Researcher: The site is rich in acidic side chains, mostly on loops, with aromatic rings and a methionine among them. How does a binder accommodate so much charge while covering the greasy parts? The target is a cytoplasmic protein from Streptosporangiales, possibly just one domain, and the binder is a 93-residue minibinder.

Target: MKAVFHPLKPEKRALMPDLTEFAGLPVVEFPASGTWEERLERIRERGGDPRDPASRAWRLRTSEHLRRPPEDKGADYLARFLSEVDTGQLTALVIGEWGYASDGGLYQAADLLVEHADALPNLRSVFFGDITFDECELSWISQPDLAPLVAAFPRLEELTVKGADGMEGQLGLHVPSHEALRSLTLESGGLPGRVVREVASSALPGLEHLELWLGMEEYGGCASPQDLAPVLSGEAFPRLRYLGVRNAEHWTEWVPVLAGAPVVKRLEVLDLSLGILTDQGARELVDRAEAFSGLRKLDLHHHFLSEGMVERVRAAFAGTGVELDLDVGRDEEDREDDEDEEPYYYTAASE

Starting binder: MTPLQRMLEEKLERLRRSKRKDRWLRRMVFNFYLFVKDNIDSVTEEEVREVIARIKRALYENTDDEGMIEYLERMLDRILRFYKKQKEERERR

Co-folded model of the target and the binder:
């Protein structure tokens, strides 16, 4: 079976299974338990080959069971992976649950990867935190400072991170220099403004894709357009072609700032999907549609627009050539009516 | 009523009105953590324990999802441990 991934497509919120494809490669898991023979059989069932590992993205996860502690210490587990798989040729890693991700386990995973970076000389793509809802809710995933990880892999081209501070975590991503990184994605239910400022002040001259899931204030999401000012001015990231300001609770506040932002004239894709887009916000967009007319694509999926407003948005971009994604793309329960108050709206990913 | 108790009362009222009990139970626990983290010097251990007990009652009264209950109870226990650790560190200063 051939899975087709497009790196610009959003993750579906209704079902969040383990990642099955990453960096254009099918995922195979290095089992945390079992005998050597049992592990090899499970690897082969997924088309993996420890002696020729480059055709797969390899998932490392210390626990195979949702409610049991890890059977193996993370250091021993990684050492076994490095000894049993010819990791010198490996290009893509997927880091899943490491201990309990809400309990600082991802700190150990990051430290161990930095320590053993010499065993992974061709690593180009990392997904850091491929953790399912049942393992750890998105906003509880506790990330470490990842700048040392980025520095340890000078050939890294792609980094995706799920989670942010969680409990006792403090995600860090101020990278003072990295030439190879082309794609950075932060999938969060509540992205701190601090992290956005750290990313925006990083020196990533090759960056082509920046994707930020801002989330909700209730989950610590406090990023604002000012936090992204170096990017919006066009001063940062001279090769940027995709900007995602996704999963935004305060969607409408971004529209006038983006309409005046020099970077937008350079972008191929502006992705404002997964957030709380209502008729009020869409009026702001319609009023400023000319500012976005140079885009190849404007992604607005997951919205709460009336049928009339959908037609107004389509009309505002008619003749521009911009591809609009106006798919509703949300769970019906992302809107909750209240007879005494305004409806409550949910972003696509907060838990 | 303390600010922490006020926060809890607001979340309990939203929970009572919502059809999405599961989402609001989860939000209540996370917001409790954020409040405690941001207000270490102004909340007491007695308050923290009282709010934990009230949130646990809300869990038992509003869902039969055993997995979610176990998960959120574990998060509540970790919030108490976090509070105690932070208070100990501040008292050593």
């Amino acid at each position: 079976m051939k899975a087709v991934f497009h790196p610009l497509k959003p993750e579906k919120r209704a079902l969040m299974p383990d990642l099955t494809e990453f960096a254009g490669l099918p995922v195979v898991e290095f089992p945390a338990s079992g005998t050597w023979e049992e592990r090899l059989e499970r690897i082969r069932e997924r088309g993996g080959d420890p002696r020729d590992p480059a055709s797969r993205a390899w998932r490392l996860r210390t626990s195979e069971h949702l409610r049991r502690p890890p059977e193996d210490k993370g250091a021993d587990y990684l050492a076994r992976f490095l000894s049993e798989v010819d990791t010198g040729q490996l290009t893509a890693l997927v880091i899943g649950e490491w201990g309990y991700a809400s309990d600082g386990g991802l700190y150990q995973a990051a430290d161990l990867l930095v320590e053993h970076a010499d065993a992974l000389p061709n690593l180009r793509s990392v997904f850091f935190g491929d953790i399912t809802f049942d393992e750890c809710e998105l906003s509880w995933i506790s990330q470490p400072d990842l700048a040392p990880l980025v520095a340890a892999f000078p050939r890294l081209e792609e980094l995706t991170v799920k989670g942010a501070d969680g409990m006792e975590g403090q995600l860090g991503l101020h990278v003072p220099s990295h030439e190879a990184l082309r794609s950075l994605t932060l999938e969060s239910g509540g992205l701190p403004g601090r992290v956005v400022r750290e990313v925006a002040s990083s020196a990533l001259p090759g960056l082509e894709h920046l994707e930020l899931w801002l989330g909700m204030e209730e989950y610590g999401g406090c990023a604002s357009p000012q936090d992204l000012a170096p990017v919006l001015s066009g001063e940062a990231f001279p090769r940027l072609r995709y900007l995602g300001v996704r999963n935004a609770e305060h969607w409408t506040e971004w529209v006038p700032v983006l309409a005046g932002a020099p970077v937008v004239k350079r972008l191929e894709v502006l992705d404002l999907s997964l957030g709380i887009l209502t008729d009020q916000g869409a009026r702001e967009l319609v009023d400023r549609a000319e500012a976005f007319s140079g885009l190849r694509k404007l992604d607005l999926h997951h919205h709460f627009l009336s049928e009339g407003m959908v037609e107004r948005v389509r009309a505002a971009f008619a003749g521009t050539g911009v591809e609009l994604d106006l798919d509703v793309g949300r769970d019906e329960e992302d809107r909750e009516d209240d007879e005494d108050e305004e409806p409550y709206y949910y972003t696509a990913a907060s838990e | 009523m303390t600010p922490l108790q006020r926060m809890l009362e607001e979340k309990l009222e939203r929970l009572r009105r919502s059809k999405r009990k599961d989402r609001w139970l989860r939000r209540m626990v996370f917001n409790f953590y954020l409040f405690v983290k941001d207000n270490i010097d102004s909340v007491t251990e007695e308050e923290v324990r009282e709010v934990i007990a009230r949130i646990k009652r809300a869990l038992y009264e509003n869902t039969d999802d055993e997995g979610m209950i176990e998960y959120l109870e574990r998060m509540l226990d970790r919030i108490l441990r976090f509070y105690k650790k932070q208070k100990e560190e501040r008292e050593r200063r």

Modeller: The complexes here are computed models, so structures and binding outcomes alike are predictions rather than measurements. All replacements are in the binder, and any residue numbered above 93 is the target's.

Researcher: What does p.Ser18Trp/p.Lys19Val do in the loop after helix 1?

Modeller: It is expected to hurt greatly. Ser18 hydrogen-bonds to target Glu336, whereas tryptophan only rests against Glu336 and Tyr344. Val19 keeps the backbone hydrogen bond to Glu336. Losing a polar partner and a positive charge beside an acidic stretch may be the cost.

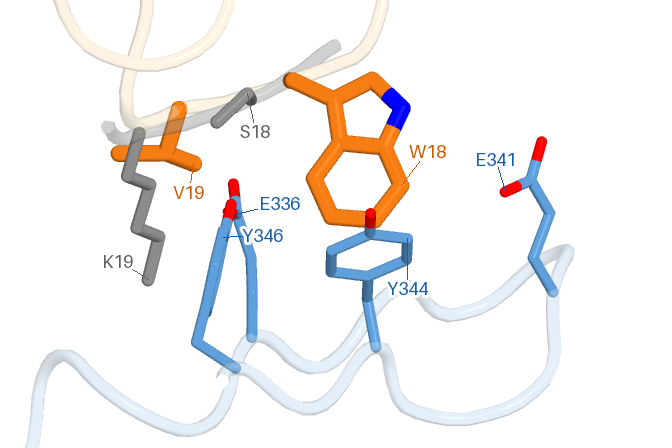
The p.Ser18Trp/p.Lys19Val replacements near target Glu336 and Tyr344, with old side chains gray, new ones orange and target residues blue. The close-ups each come from a single predicted structure, whose polar contacts are dashed; the text goes by what most predictions agree on, which may be fewer bonds.

Researcher: And p.Arg20Glu/p.Arg26Met/p.Met75Leu?

Modeller: The calculation strongly disfavors it. Loop residue Arg20 and helix 2's Arg26 lose their salt bridges to target Glu333 and Glu137, and the binder shifts. Met26 lies against Glu137 and target Arg67, while Leu75, in helix 4, keeps Trp140 but leaves Ser102. Poorer charge matching is a likely cause.

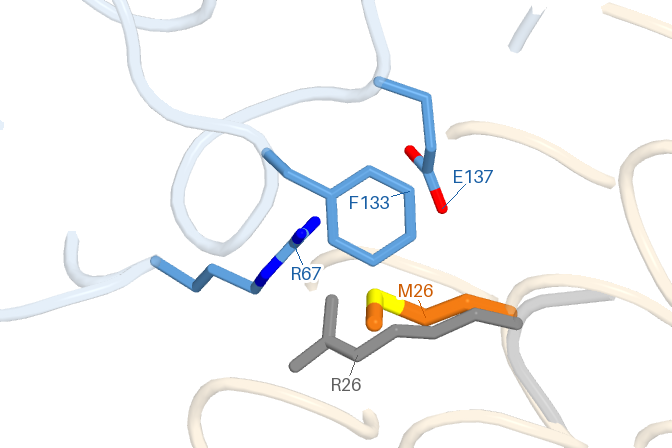
The p.Arg26Met replacement near target Arg67, Phe133 and Glu137, with the old binder laid onto the new pose.

Researcher: What about p.Tyr33Phe/p.Met75Lys/p.Lys85Arg, across helices 2 and 4?

Modeller: This is expected to help, and it becomes the working design. Phe33 gives up tyrosine's hydrogen bond to the Glu168 backbone but still covers target Trp140 and Met167, adding Gly166. Lys75 lies against Trp140 as methionine did, and Arg85 retains the salt bridge to Glu168. A more hydrophobic ring and extra positive charge could both suit this surface, but their effects cannot be separated.

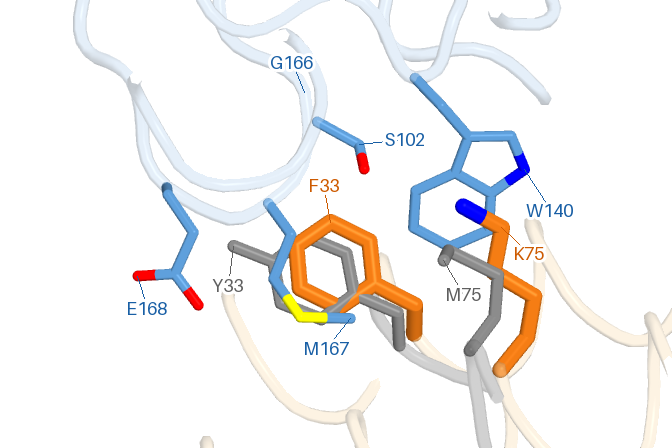
The p.Tyr33Phe/p.Met75Lys replacements near target Trp140, Gly166, Met167 and Glu168.

Researcher: How does p.Arg23Val/p.Arg27Trp fare in helix 2?

Modeller: It is heavily disfavored. The arginines pair with target Glu351 and Glu218 respectively and lie against Tyr346. With both replaced, the model cannot place the binder reliably, so the new contacts are unknown.

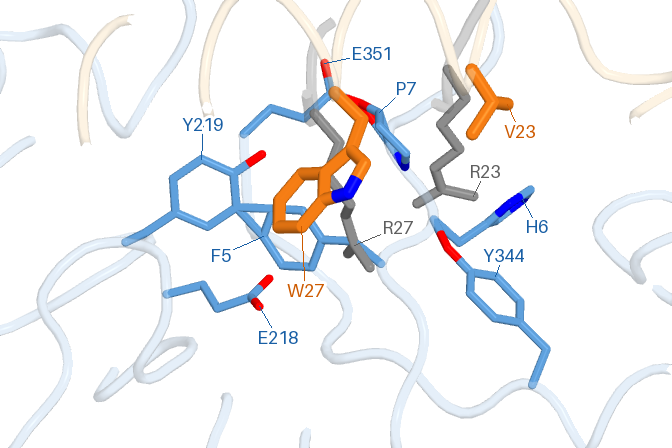
The p.Arg23Val/p.Arg27Trp replacements near target Glu218, Tyr344 and Glu351.

Researcher: Then p.Arg14Val/p.Phe33Glu/p.Tyr71Phe?

Modeller: Expect it to hurt badly. In helix 1, Val14 loses arginine's contact with target Tyr344. Glu33 keeps Met167 but leaves Trp140, and helix 4's Phe71 lacks the hydroxyl that bonded to Glu137, settling against Ser102 and Trp140. The binder moves. A carboxylate probably suits the hydrophobic patch poorly, though any of these replacements could contribute.

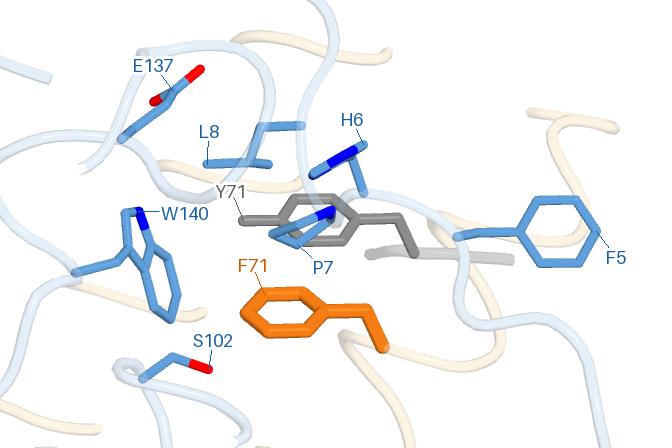
The p.Tyr71Phe replacement near target Ser102, Glu137 and Trp140.

Researcher: What comes of p.Asn31Ser/p.Arg78Lys?

Modeller: The calculation favors it, so both replacements join the working design. In helix 2, Ser31 only grazes target Glu218, whose backbone asparagine hydrogen-bonded. In helix 4, Lys78 keeps the Asp103 salt bridge and Met167 contact but drops the bonds to Ser102. Binder Arg14 gains a salt bridge to Glu336, though the local losses leave the improvement hard to explain.

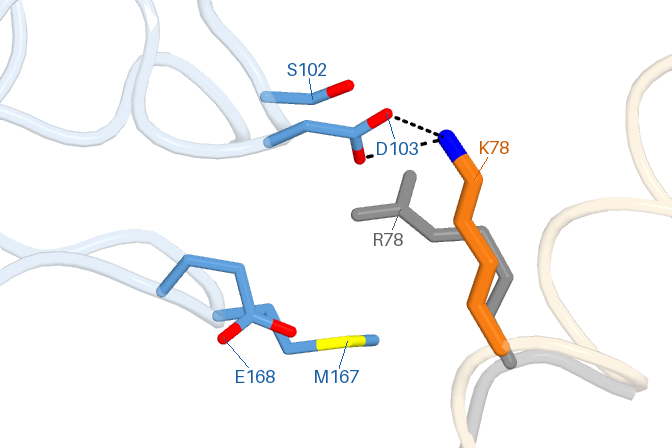
The p.Arg78Lys replacement near target Ser102, Asp103 and Met167.

Researcher: And p.Leu15Arg/p.Ser18Gly/p.Lys75Gln?

Modeller: That is expected to hurt severely. Position 15, in helix 1, has no lasting target contact either way. Gly18 loses the hydrogen bond to Glu336, and binder Arg14 and Lys19 also release that residue. Gln75 still meets Trp140, without the charge. A loosened loop is one plausible explanation.

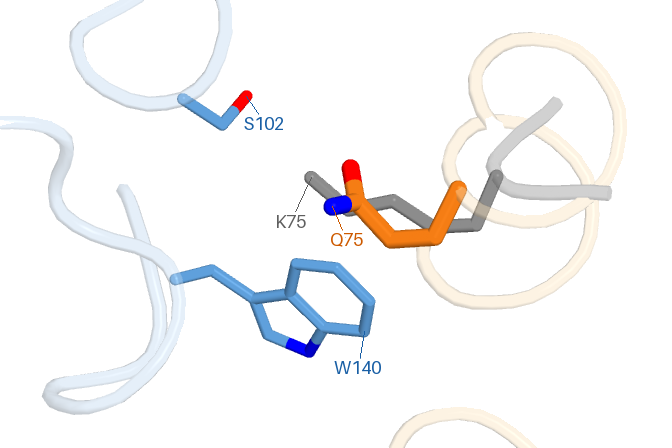
The p.Lys75Gln replacement near target Ser102 and Trp140.

Researcher: What does p.Arg20Ile/p.Phe30Met/p.Leu34Lys do?

Modeller: It is sharply disfavored, and the binder shifts. Ile20 touches target Asp337 instead of Glu333 and Glu336. In helix 2, Met30 keeps phenylalanine's partners, Ser139, Trp140 and Tyr219, while Lys34 presses on Glu218 and Tyr219, which leucine only brushed. Losing the loop arginine may matter, as may losing a flat ring between aromatic residues.

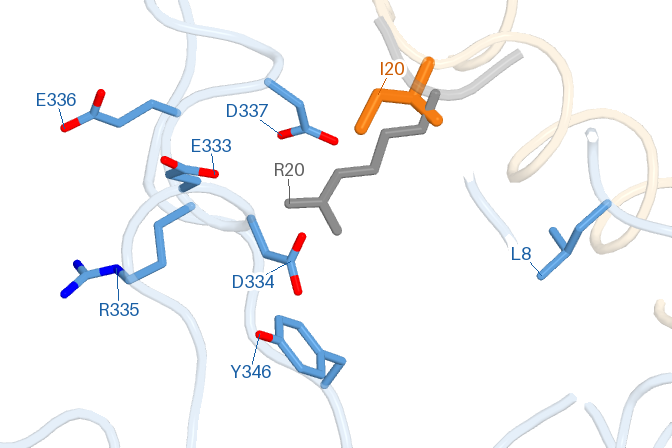
The p.Arg20Ile replacement near target Glu333, Glu336 and Asp337.

Researcher: How about p.Arg20Glu/p.Arg27Glu/p.Val29Ile?

Modeller: It is expected to hurt. Glu20 loses steady contact, and Glu27 puts a negative charge beside target Glu218, formerly its salt-bridge partner. Ile29, in helix 2, skims Trp140 as valine does. The binder shifts, plausibly through repulsion.

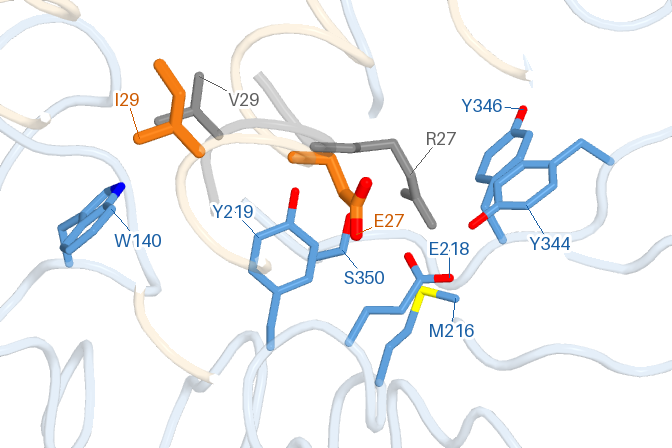
The p.Arg27Glu/p.Val29Ile replacements near target Trp140, Glu218 and Tyr219.

Researcher: And p.Val29Ile/p.Phe33Val?

Modeller: The calculation is essentially indifferent, so the working design stands. Ile29 remains peripheral, and Val33 loses Gly166 but keeps target Trp140 and Met167. A smaller hydrophobic side chain apparently suffices there.

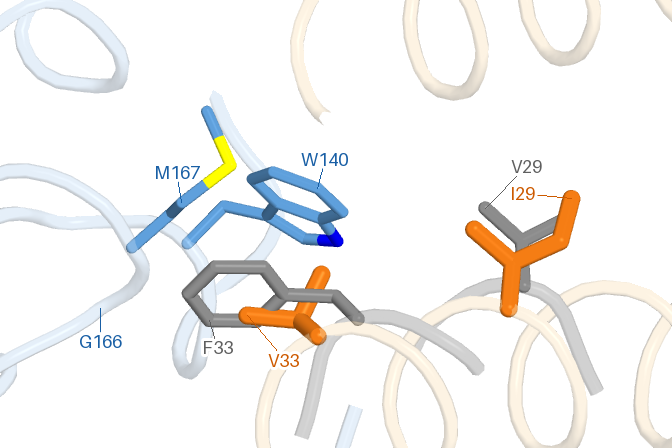
The p.Val29Ile/p.Phe33Val replacements near target Trp140, Gly166 and Met167.

Researcher: What about p.Ser18Arg/p.Arg27Val?

Modeller: It is expected to make little difference. Arg18 trades serine's hydrogen bond for salt bridges to target Glu336 and Asp338. Val27 loses the Glu218 salt bridge and Tyr344 hydrogen bond but lies against Glu218 and Tyr219. Gain and loss might cancel, or both might be small.

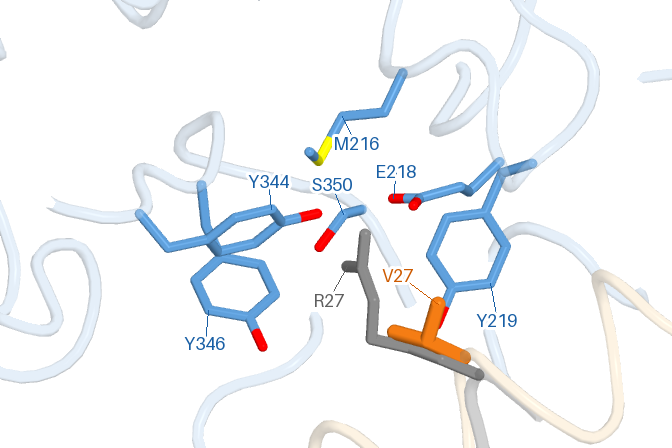
The p.Arg27Val replacement near target Glu218, Tyr219 and Tyr344.

Researcher: And p.Ser18Arg/p.Asp38Asn?

Modeller: This is neither favored nor disfavored. Arg18 pairs with target Asp338, while binder Arg14 loses Glu336. Position 38, in helix 2, has no stable target contact before or after. Arginine at 18 thus seems to offer little net gain, suggesting that Val27 costs little too.

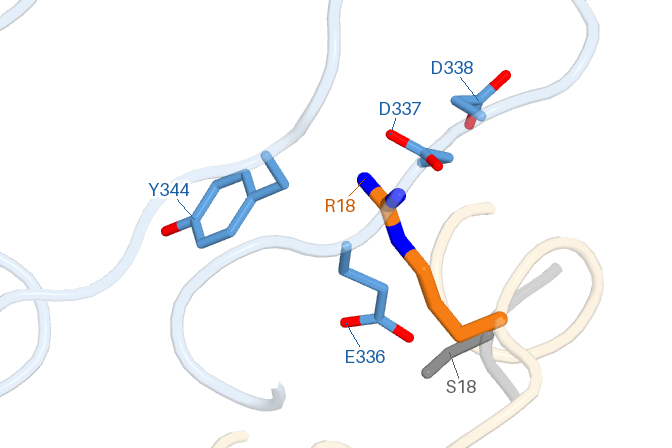
The p.Ser18Arg replacement near target Glu336, Asp338 and Tyr344.

Researcher: How does p.Arg23Leu/p.Ser31Arg do?

Modeller: The prediction is about unchanged. Leu23 gives up the Asp334 salt bridge and the bond to Glu333's backbone but keeps target Tyr346. Arg31 reaches further than serine, hydrogen-bonding to the Glu217 backbone. Nonpolar contact at 23 may be enough, at least with charge added nearby.

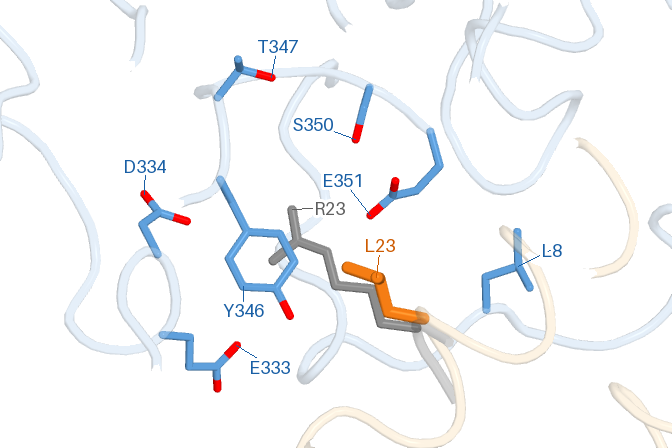
The p.Arg23Leu replacement near target Glu333, Asp334 and Tyr346.

Researcher: What of p.Arg17Gly/p.Ser31Leu/p.Lys78Glu?

Modeller: The calculation disfavors it. Gly17, in helix 1, forfeits salt bridges to target Asp338 and Glu341. Glu78 exchanges the Asp103 salt bridge for a hydrogen bond to Ser102. Leu31 adds contact with Glu218 and Tyr219, apparently too little to offset the lost charge pairing.

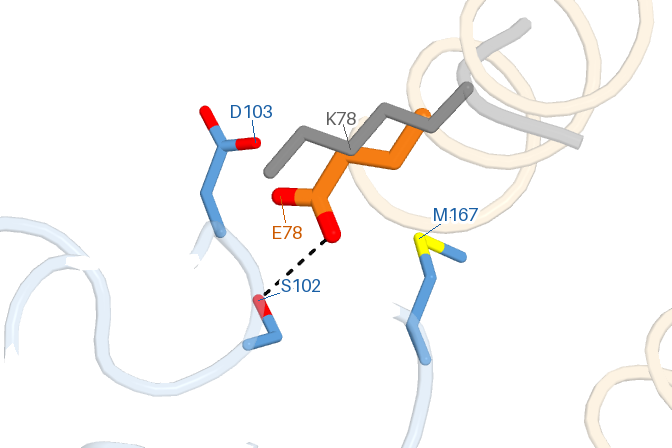
The p.Lys78Glu replacement near target Ser102, Asp103 and Met167.

Researcher: And p.Leu34Phe/p.Lys75Gln/p.Phe82Leu?

Modeller: It is expected to hurt a great deal. Phe34 settles against target Ser139 and Tyr219, Gln75 keeps Trp140, and helix 4's Leu82 keeps Met167. Binder Lys19 and Trp24 lose hydrogen bonds to Glu336 and Tyr346. These contacts hardly explain so large a drop, although both designs containing Gln75 fare badly.

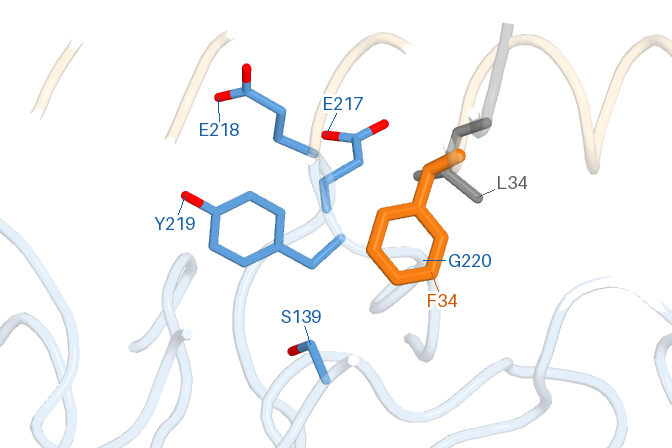
The p.Leu34Phe replacement near target Ser139, Glu218 and Tyr219.

Researcher: Which design comes out best overall?

Modeller: The one carrying p.Asn31Ser/p.Tyr33Phe/p.Met75Lys/p.Arg78Lys/p.Lys85Arg. It is favored over the start, and its interface is predicted with confidence.

Final binder: MTPLQRMLEEKLERLRRSKRKDRWLRRMVFSFFLFVKDNIDSVTEEEVREVIARIKRALYENTDDEGMIEYLERKLDKILRFYKRQKEERERR

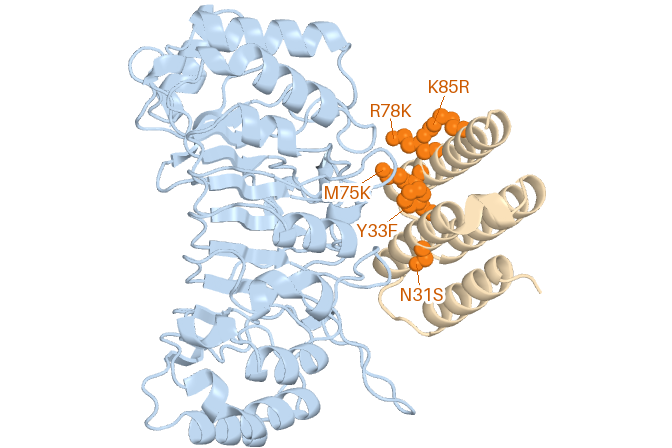
The whole final complex, with the target pale blue, the binder pale orange and side chains differing from the start as orange spheres.

Researcher: So what does this target want?

Modeller: The predictions favor positive charges around a hydrophobic center. Binder Arg14, Arg17, Arg20 and Arg23 face the acidic stretch from Glu333 to Glu341, where serine or arginine at 18 supplies a polar partner. Lys11 and Arg27 pair with target Glu218, Arg26 with Glu137, Lys37 with Asp165, Lys78 with Asp103 and Arg85 with Glu168.

Binder Trp24 meets Tyr344 and Tyr346, while Phe30, a hydrophobic residue at 33, Lys75 and Phe82 cover the patch formed by Trp140, Met167 and Tyr219. Positions 23 and 27 can each accept an aliphatic residue in designs that add an arginine elsewhere.

The calculations argue against glutamate at 20, 27, 33 or 78, glycine at 17 or 18, tryptophan at 18, glutamine at 75, removing Arg20, or replacing Arg23 and Arg27 together. Each warning comes from combined replacements, so blame on any single residue remains an inference.